# A nanobody against a Bacillota PIN domain

The surface this nanobody covers is made of helices, strand edges and loops, with a mix of hydrophobic and charged side chains. It belongs to a PIN domain-containing protein from Bacillota. All structures and binding effects here are computed and have yet to be confirmed by experiment.

Target sequence: MEYISSDTNVWIDFSVIGRTELPFRLPYTYIMNSDAIDDELLSPVGLCSELLRCGLVSVDLTIEEFDLAEEFGPRYPQLSIYDRIALAIAKVRKIVLLTGDGALRKAAKCESTLRRRQLQRLP

Starting nanobody: EVQLVESGGGLVQAGGSLRLFCAASGFTFNDYWVAWLRQAPGKRREWVALITDDGYAEYADSVKDRFTISRDNAKNTVSLQMNSLKPEDTAIYFCARFLFGSSVLWGQGTQVTVSS

The two are predicted to dock like this:
């Protein structure tokens, strides 16, 4: 099963179209840092709980990931702390980063991190 | 300028058919997911159908087996074939393109009216 690191805004799009469960029908496991979940998935009300129920995996940062996210601050000042965390998770764990944010995609390219703008069905 | 334009709406008798089109300008649909939603008077906007970038389609239970979503990347369009139309299908139909982690792009909508 393929693991995916996602930024926060991915889930807002699915909530807006009323199909929050749809990504979880694909053969992926989605990972977000626990602090990002708690701090940025507050709106709409119930989104955080729904995503966790659907299978979103909450993880704590390793020391390596924390240190790398801190290094990304000066390197990519346009990224939020939670964007830097998503990138660090993707880089350290060698998993795909899912984001539609152009700045985050560019940073992922500079870090040689696999990235996707959209979900694809596996063959 | 980046936009979506819906067309193909109109007045139709119950049991009839319509085909809606969603045309993209300023970008190509190739890598995007596209959804159709509808909003009836006094109701919340509801999801109708979705098509992924690789052509996998999903439908709301209320339209399953009657509606077909398809994409034509060469023409840069997405369409919704609506068969066996019912008065409860009366609504403004919107197409929406979305990038994961970016804002949703909406069309202006096209009116579908199904008379009994």
């Amino acid at each position: 099963m393929e693991y995916i690191s996602s930024d926060t805004n991915v889930w807002i799009d699915f909530s807006v179209i009323g199909r929050t469960e749809l990504p979880f029908r694909l053969p992926y496991t989605y990972i977000m840092n626990s602090d990002a979940i708690d701090d940025e998935l507050l709106s709409p009300v119930g989104l955080c709980s729904e995503l966790l129920r659907c299978g979103l995996v909450s993880v704590d940062l390793t020391i390596e990931e924390f240190d790398l996210a801190e290094e990304f601050g000066p390197r990519y000042p346009q990224l939020s702390i939670y964007d830097r965390i998503a990138l660090a998770i993707a880089k350290v764990r060698k998993i795909v980063l899912l984001t539609g944010d152009g700045a985050l995609r560019k940073a992922a390219k500079c870090e040689s991190t696999l990235r996707r703008r959209q979900l694809q069905r596996l063959p | 300028e980046v936009q979506l334009v819906e067309s193909g709406g109109g007045l139709v008798q119950a049991g009839g058919s319509l085909r809606l089109f969603c045309a993209a300008s300023g970008f190509t649909f190739n890598d995007y997911w596209v959804a159709w939603l509808r909003q009836a008077p006094g109701k919340r906007r509801e999801w109708v159908a979705l098509i992924t970038d690789d052509g996998y389609a999903e439908y709301a239970d209320s339209v399953k087996d009657r509606f077909t979503i398809s994409r034509d990347n060469a023409k840069n369009t997405v369409s919704l074939q609506m068969n066996s139309l019912k008065p409860e299908d009366t609504a403004i139909y919107f197409c929406a393109r979305f990038l994961f982690g970016s804002s949703v792009l909406w069309g202006q909508g096209t009116q579908v009216t199904v008379s009994s």

Residues are numbered sequentially along each chain, not by an antibody scheme. Substitutions are always in the binder. Each candidate is built from and compared with the reference, the best design so far.

## CDR1 and its CDR2 neighbour

D31V removes a charge from CDR1, and L50K adds one to CDR2. The starting design has no reliable pose, so neither old residue has known contacts. Is the pair a predicted gain, a loss, or neutral for binding?

Result: A predicted loss. The candidate also lacks a reliable pose, so contacts cannot explain the decline or assign it to either substitution.

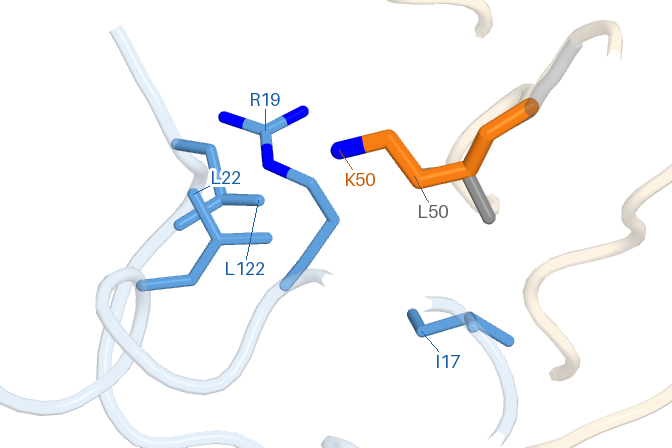
L50K near Ile17, Arg19 and Leu22, with the old side chain gray, the new one orange and target residues blue. These views use one predicted model apiece and draw its polar contacts as dashes; some don't hold up in repeat predictions, and the text doesn't count them.

Y32G strips the ring from Tyr32 in CDR1, whose contacts are likewise unknown. Does it make a better binder?

Result: Yes, a far better one in the prediction, and it becomes the reference. A credible pose appears, although Gly32 makes no steady target contact. Removing bulk or freeing the backbone may let the loops settle.

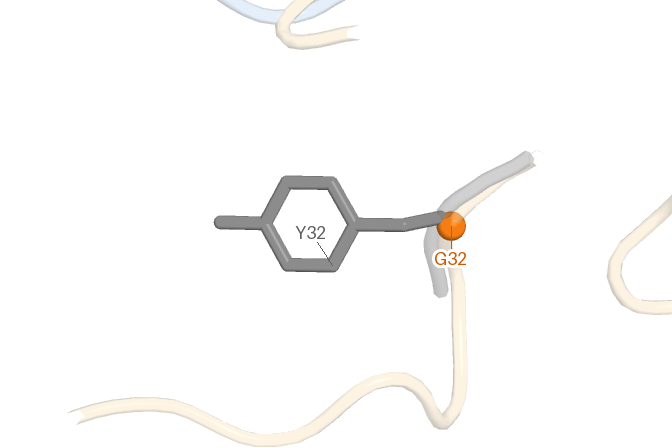
Y32G, with no target residue close enough to be drawn.

## CDR3 and the target's helices

Binder Gly101, in CDR3, grazes target Asn9 and Asp13. What is the expected outcome of G101P?

Result: Probably greatly diminished binding. No dependable pose remains. Proline restricts the backbone and lacks an amide hydrogen, either of which could upset this loop.

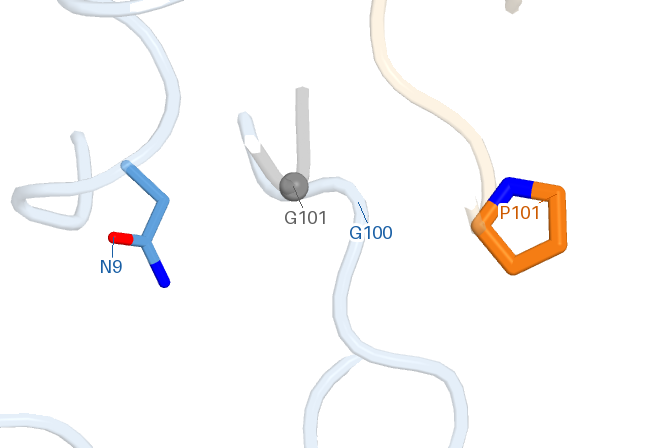
G101P beside target Asn9 and Gly100.

G101H changes the same glycine, while E58Q neutralizes CDR2's Glu58, which forms a salt bridge with target Arg25 and lies against it and Leu26. Is the pair affinity-enhancing, affinity-reducing or neutral?

Result: Predicted to be neutral, so neither is kept. Gln58 retains the packing and hydrogen-bonds to the Arg25 backbone. His101 touches target Asp101, and its backbone bonds to target Asp13. These contacts may offset the lost salt bridge.

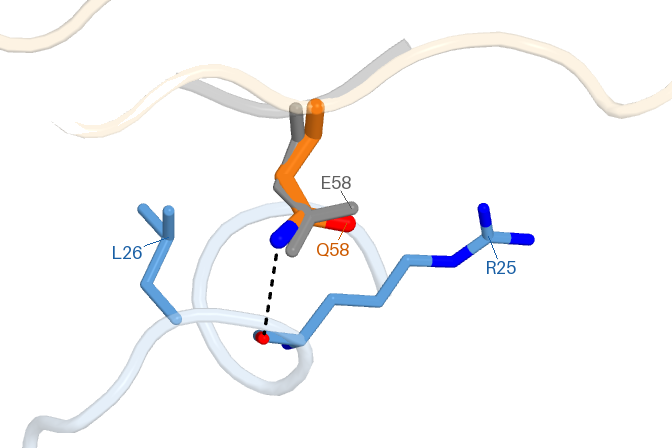
E58Q with target Arg25 and Leu26.

Binder Phe98, in CDR3, rests on target Phe14 and Ile17. True or false: would F98K outperform the reference?

Result: False, it is predicted to underperform badly. The model no longer places the binder with confidence, probably because burying a charge against these hydrophobic residues is costly.

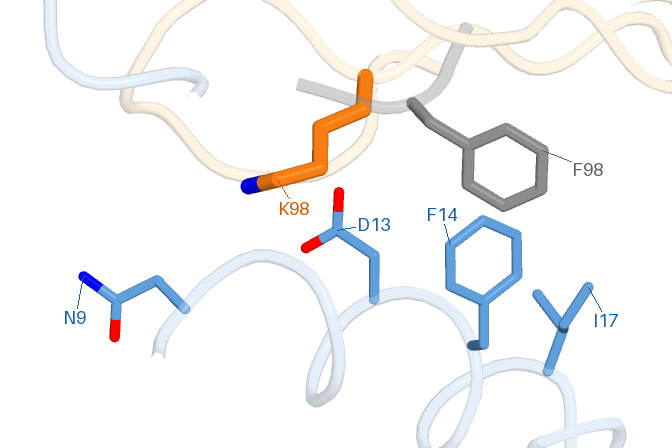
F98K near target Asp13, Phe14 and Ile17.

## CDR2 beside target Leu26 and Tyr28

N30D changes a CDR1 residue with no steady target contact, and T52D changes a CDR2 threonine touching target Leu26. Does the pair tend to improve or spoil binding?

Result: It tends to improve predicted binding, and both substitutions enter the reference. Asp52 lies against Leu26 and Tyr28 and hydrogen-bonds to the latter, while binder Trp33 and Asp54 lose contacts with that tyrosine. Asp30 still has no steady partner, but this candidate cannot separate the two effects.

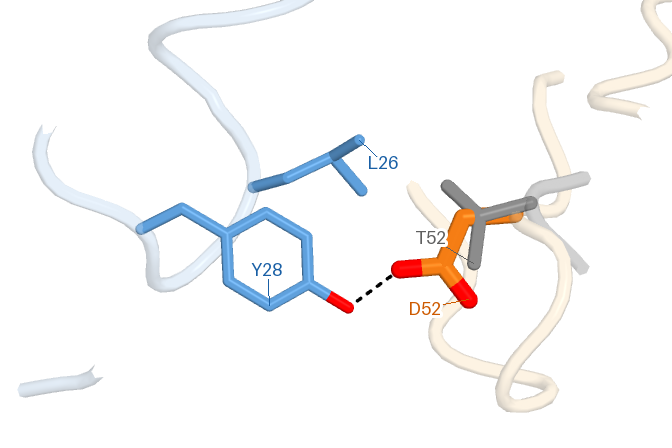
T52D with target Leu26 and Tyr28.

D52S shortens and neutralizes that aspartate, which touches Leu26 and bonds to Tyr28. Is this a gain, a loss, or neutral?

Result: A large predicted loss. Ser52 keeps the hydrogen bond but not the packing, and binder Ser103 loses a backbone bond with target Asp13. The Tyr28 bond alone appears insufficient.

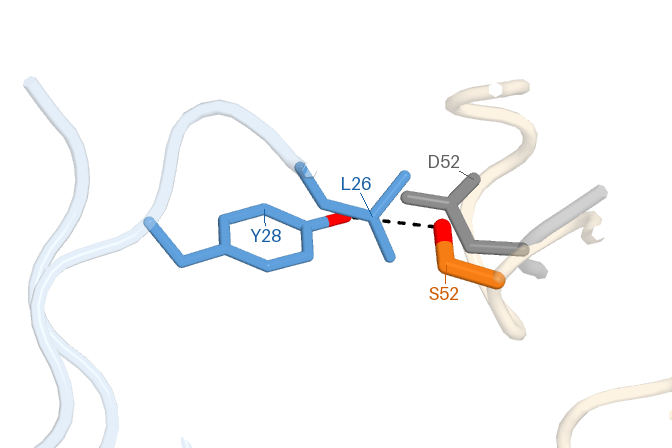
D52S with target Leu26 and Tyr28.

D52K puts a long, positive side chain at the same Leu26 and Tyr28 contact. Does it make a better binder?

Result: No, a far worse one by prediction, with no settled pose. Lysine may be too long here, or repelled by the target's nearby arginines.

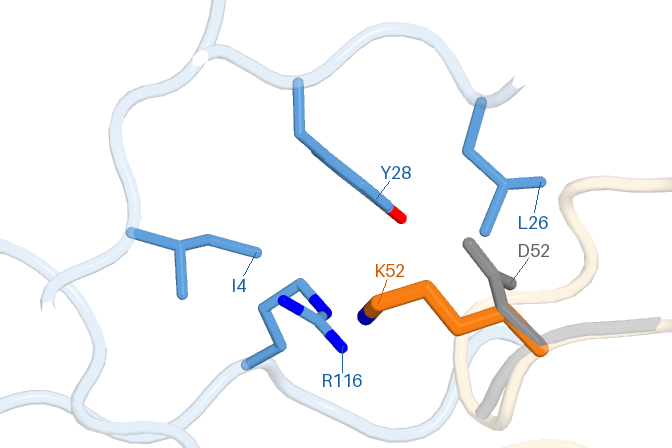
D52K among target Ile4, Leu26, Tyr28 and Arg116.

## The hydrophobic patch and its rim

Binder Phe100, in CDR3, contacts target Val10, Phe14, Leu98 and Thr99, and makes a backbone hydrogen bond with Asp13. What is the expected outcome of F100L?

Result: Probably much weaker binding. The pose shifts, and Leu100 reaches target Pro23, Tyr30 and Leu119. Meanwhile binder Trp33 loses Pro23 and Tyr30, and binder Trp47 loses Arg25. The ring may hold an orientation that suits both tryptophans.

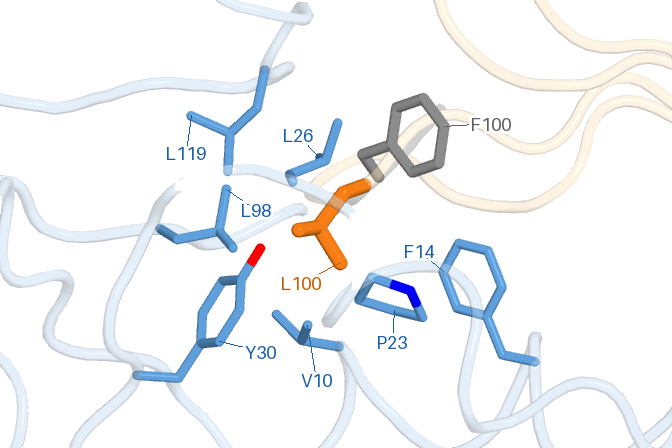
F100L among target Val10, Phe14, Pro23, Tyr30, Leu98 and Leu119.

Binder Asp53, in CDR2, has no steady target contact in the reference. Is D53Y affinity-enhancing, affinity-reducing or neutral?

Result: Affinity-reducing, as modelled. Tyr53 lies against target Leu98 and Arg115 and makes a backbone hydrogen bond with Arg117. These additions apparently do not repay the loss of negative charge beside an arginine-rich stretch.

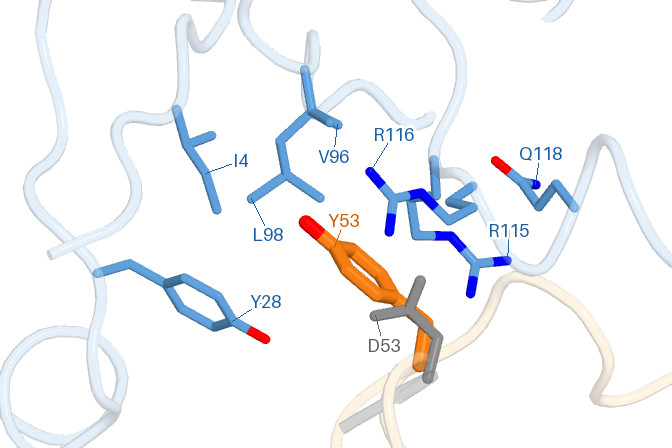
D53Y near target Tyr28, Leu98, Arg115 and Arg116.

E58D shortens the binder glutamate that lies against target Arg25 and pairs with its charge. True or false: would it outperform the reference?

Result: False, the two are predicted to tie, and Glu58 stays. Asp58 preserves both contacts, while CDR3 trades backbone bonds with target Asp13 for one with Asn9. Arg25 seems able to accommodate either length.

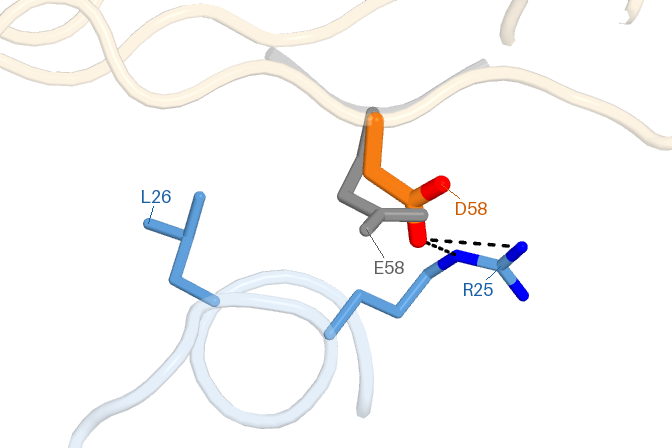
E58D with target Arg25 and Leu26.

D52N swaps the aspartate against target Leu26 and Tyr28 for an amide of similar size. Does it tend to improve or spoil binding?

Result: It tends to spoil predicted binding severely, leaving no reliable pose. Together with serine and lysine, this suggests that the carboxylate itself matters, although Asp52 shows no salt bridge to the target.

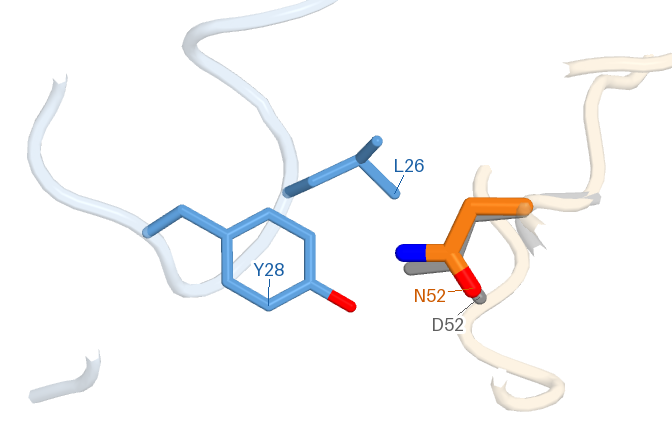
D52N beside target Leu26 and Tyr28.

F98L puts a smaller hydrophobic side chain where binder Phe98 meets target Phe14 and Ile17. Is it a gain, a loss, or neutral?

Result: A predicted gain, making this the reference. Binder Leu98 keeps both contacts. Binder Asp31, Leu37 and Asp54 now press against target Arg105, Ile17 and Arg115 respectively, though binder Leu50 and Phe100 give up some contacts. Less bulk may let the surrounding surfaces fit more closely.

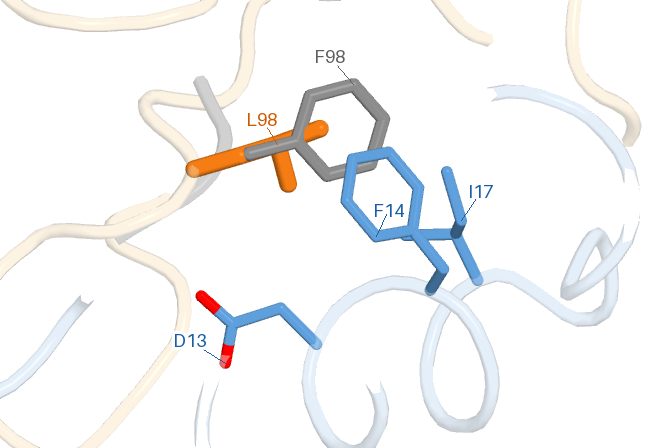
F98L with target Asp13, Phe14 and Ile17.

## Around target Arg105 and Phe14

D31E lengthens binder Asp31, which lies against target Arg105 in a salt bridge. L50I reshapes a leucine that only brushes target Phe14, Leu22 and Leu26. Does the pair make a better binder?

Result: No, a worse one in the prediction. Glu31 bridges to Arg105 and Lys109 but loses the close packing. Ile50 settles on Phe14 and Leu22, while binder Asp52 loses Leu26. Either substitution could be responsible.

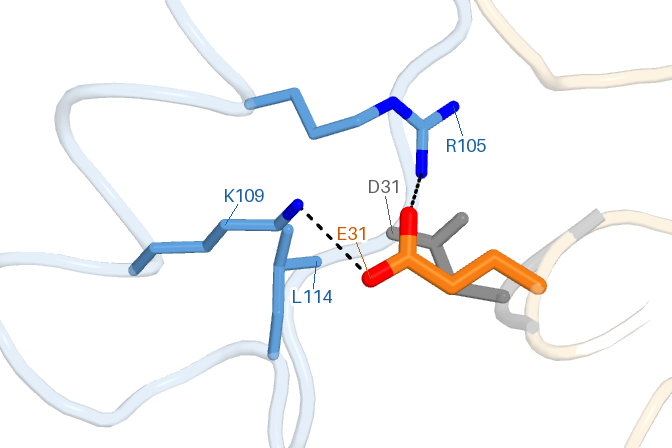
D31E with target Arg105, Lys109 and Leu114.

In CDR3, Leu99 touches target Val10, Asp13 and Leu98 and makes backbone hydrogen bonds with Asp13 and Arg105, while Ser102 has no steady contact. What is the expected outcome of L99M with S102R?

Result: Probably diminished binding. The pose shifts, Met99 keeps only the Asp13 bond, and Arg102 merely grazes Asp13. Binder Asp31, Trp33 and Asp52 also lose packing. Leucine's branched shape may fit better, but the arginine could equally be the cause.

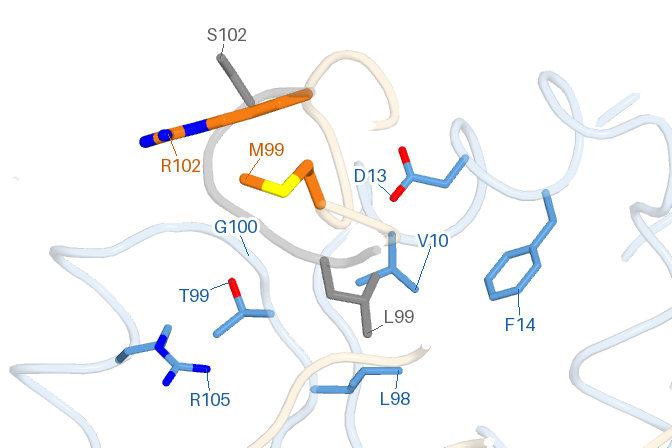
L99M and S102R near target Val10, Asp13, Leu98 and Arg105.

L98S places a small polar residue where binder Leu98 covers target Phe14 and Ile17. Is it affinity-enhancing, affinity-reducing or neutral?

Result: Strongly affinity-reducing in the model, which finds no trustworthy pose. Serine probably leaves the patch uncovered. As with lysine, the lesson seems to be that this position needs a hydrophobic side chain.

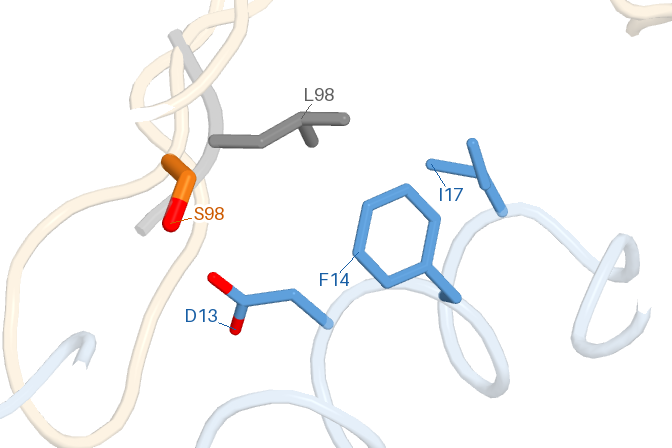
L98S near target Asp13, Phe14 and Ile17.

D31I makes the binder's salt-bridge partner for target Arg105 hydrophobic. True or false: would it outperform the reference?

Result: False, it is predicted to underperform. Ile31 hardly reaches Arg105, and a new contact between binder Asp30 and target Arg121 does not compensate. The lost charge pair is the likely cause.

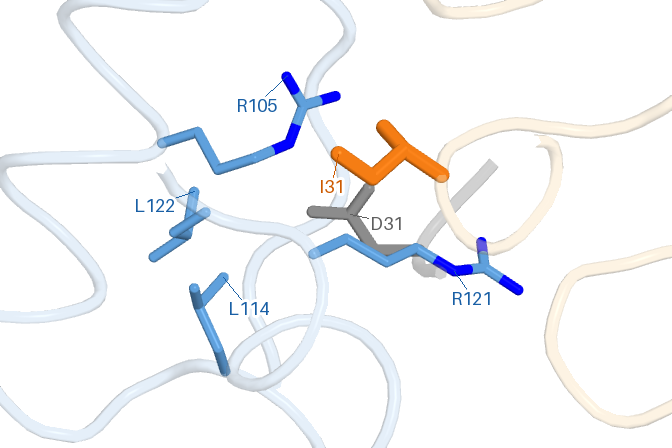
D31I near target Arg105, Leu114, Arg121 and Leu122.

## What this target wants from a binder

The best design carries N30D, Y32G, T52D and F98L. It is predicted to bind far better than the start, with a moderately confident interface.

Final nanobody: EVQLVESGGGLVQAGGSLRLFCAASGFTFDDGWVAWLRQAPGKRREWVALIDDDGYAEYADSVKDRFTISRDNAKNTVSLQMNSLKPEDTAIYFCARLLFGSSVLWGQGTQVTVSS

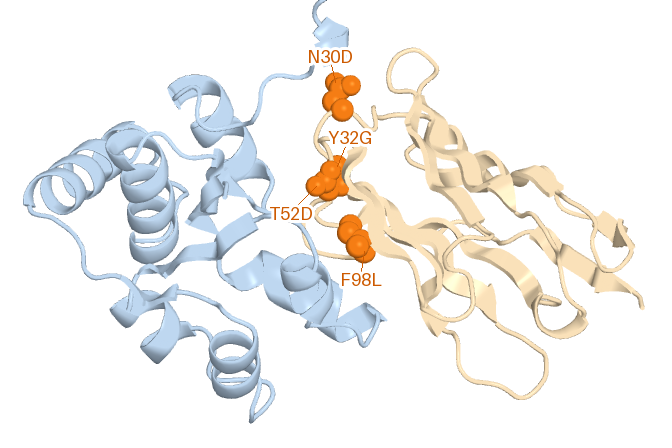
The final complex, with the target pale blue, the binder pale orange and side chains that differ from the start as orange spheres.

The predictions favor hydrophobic cover over target Val10, Phe14 and Ile17. At binder position 98, leucine does better than phenylalanine, while Leu99 and Phe100 are best retained. Binder Trp33, Leu37, Trp47 and Trp106 also pack against the target in the model, though none was varied.

Around this core, they favor acidic binder residues: Asp31 facing target Arg105, Asp52 against Leu26 and Tyr28, and Asp53 and Asp54 pairing with Arg115 and Arg117. Position 58, opposite Arg25, accepts either acid. Glycine is much preferred to tyrosine at position 32, despite making no steady contact.

The changes to avoid, by these predictions, are lysine or serine at binder position 98, proline at 101, a smaller leucine at 100, and removal of the negative charge at 31, 52 or 53.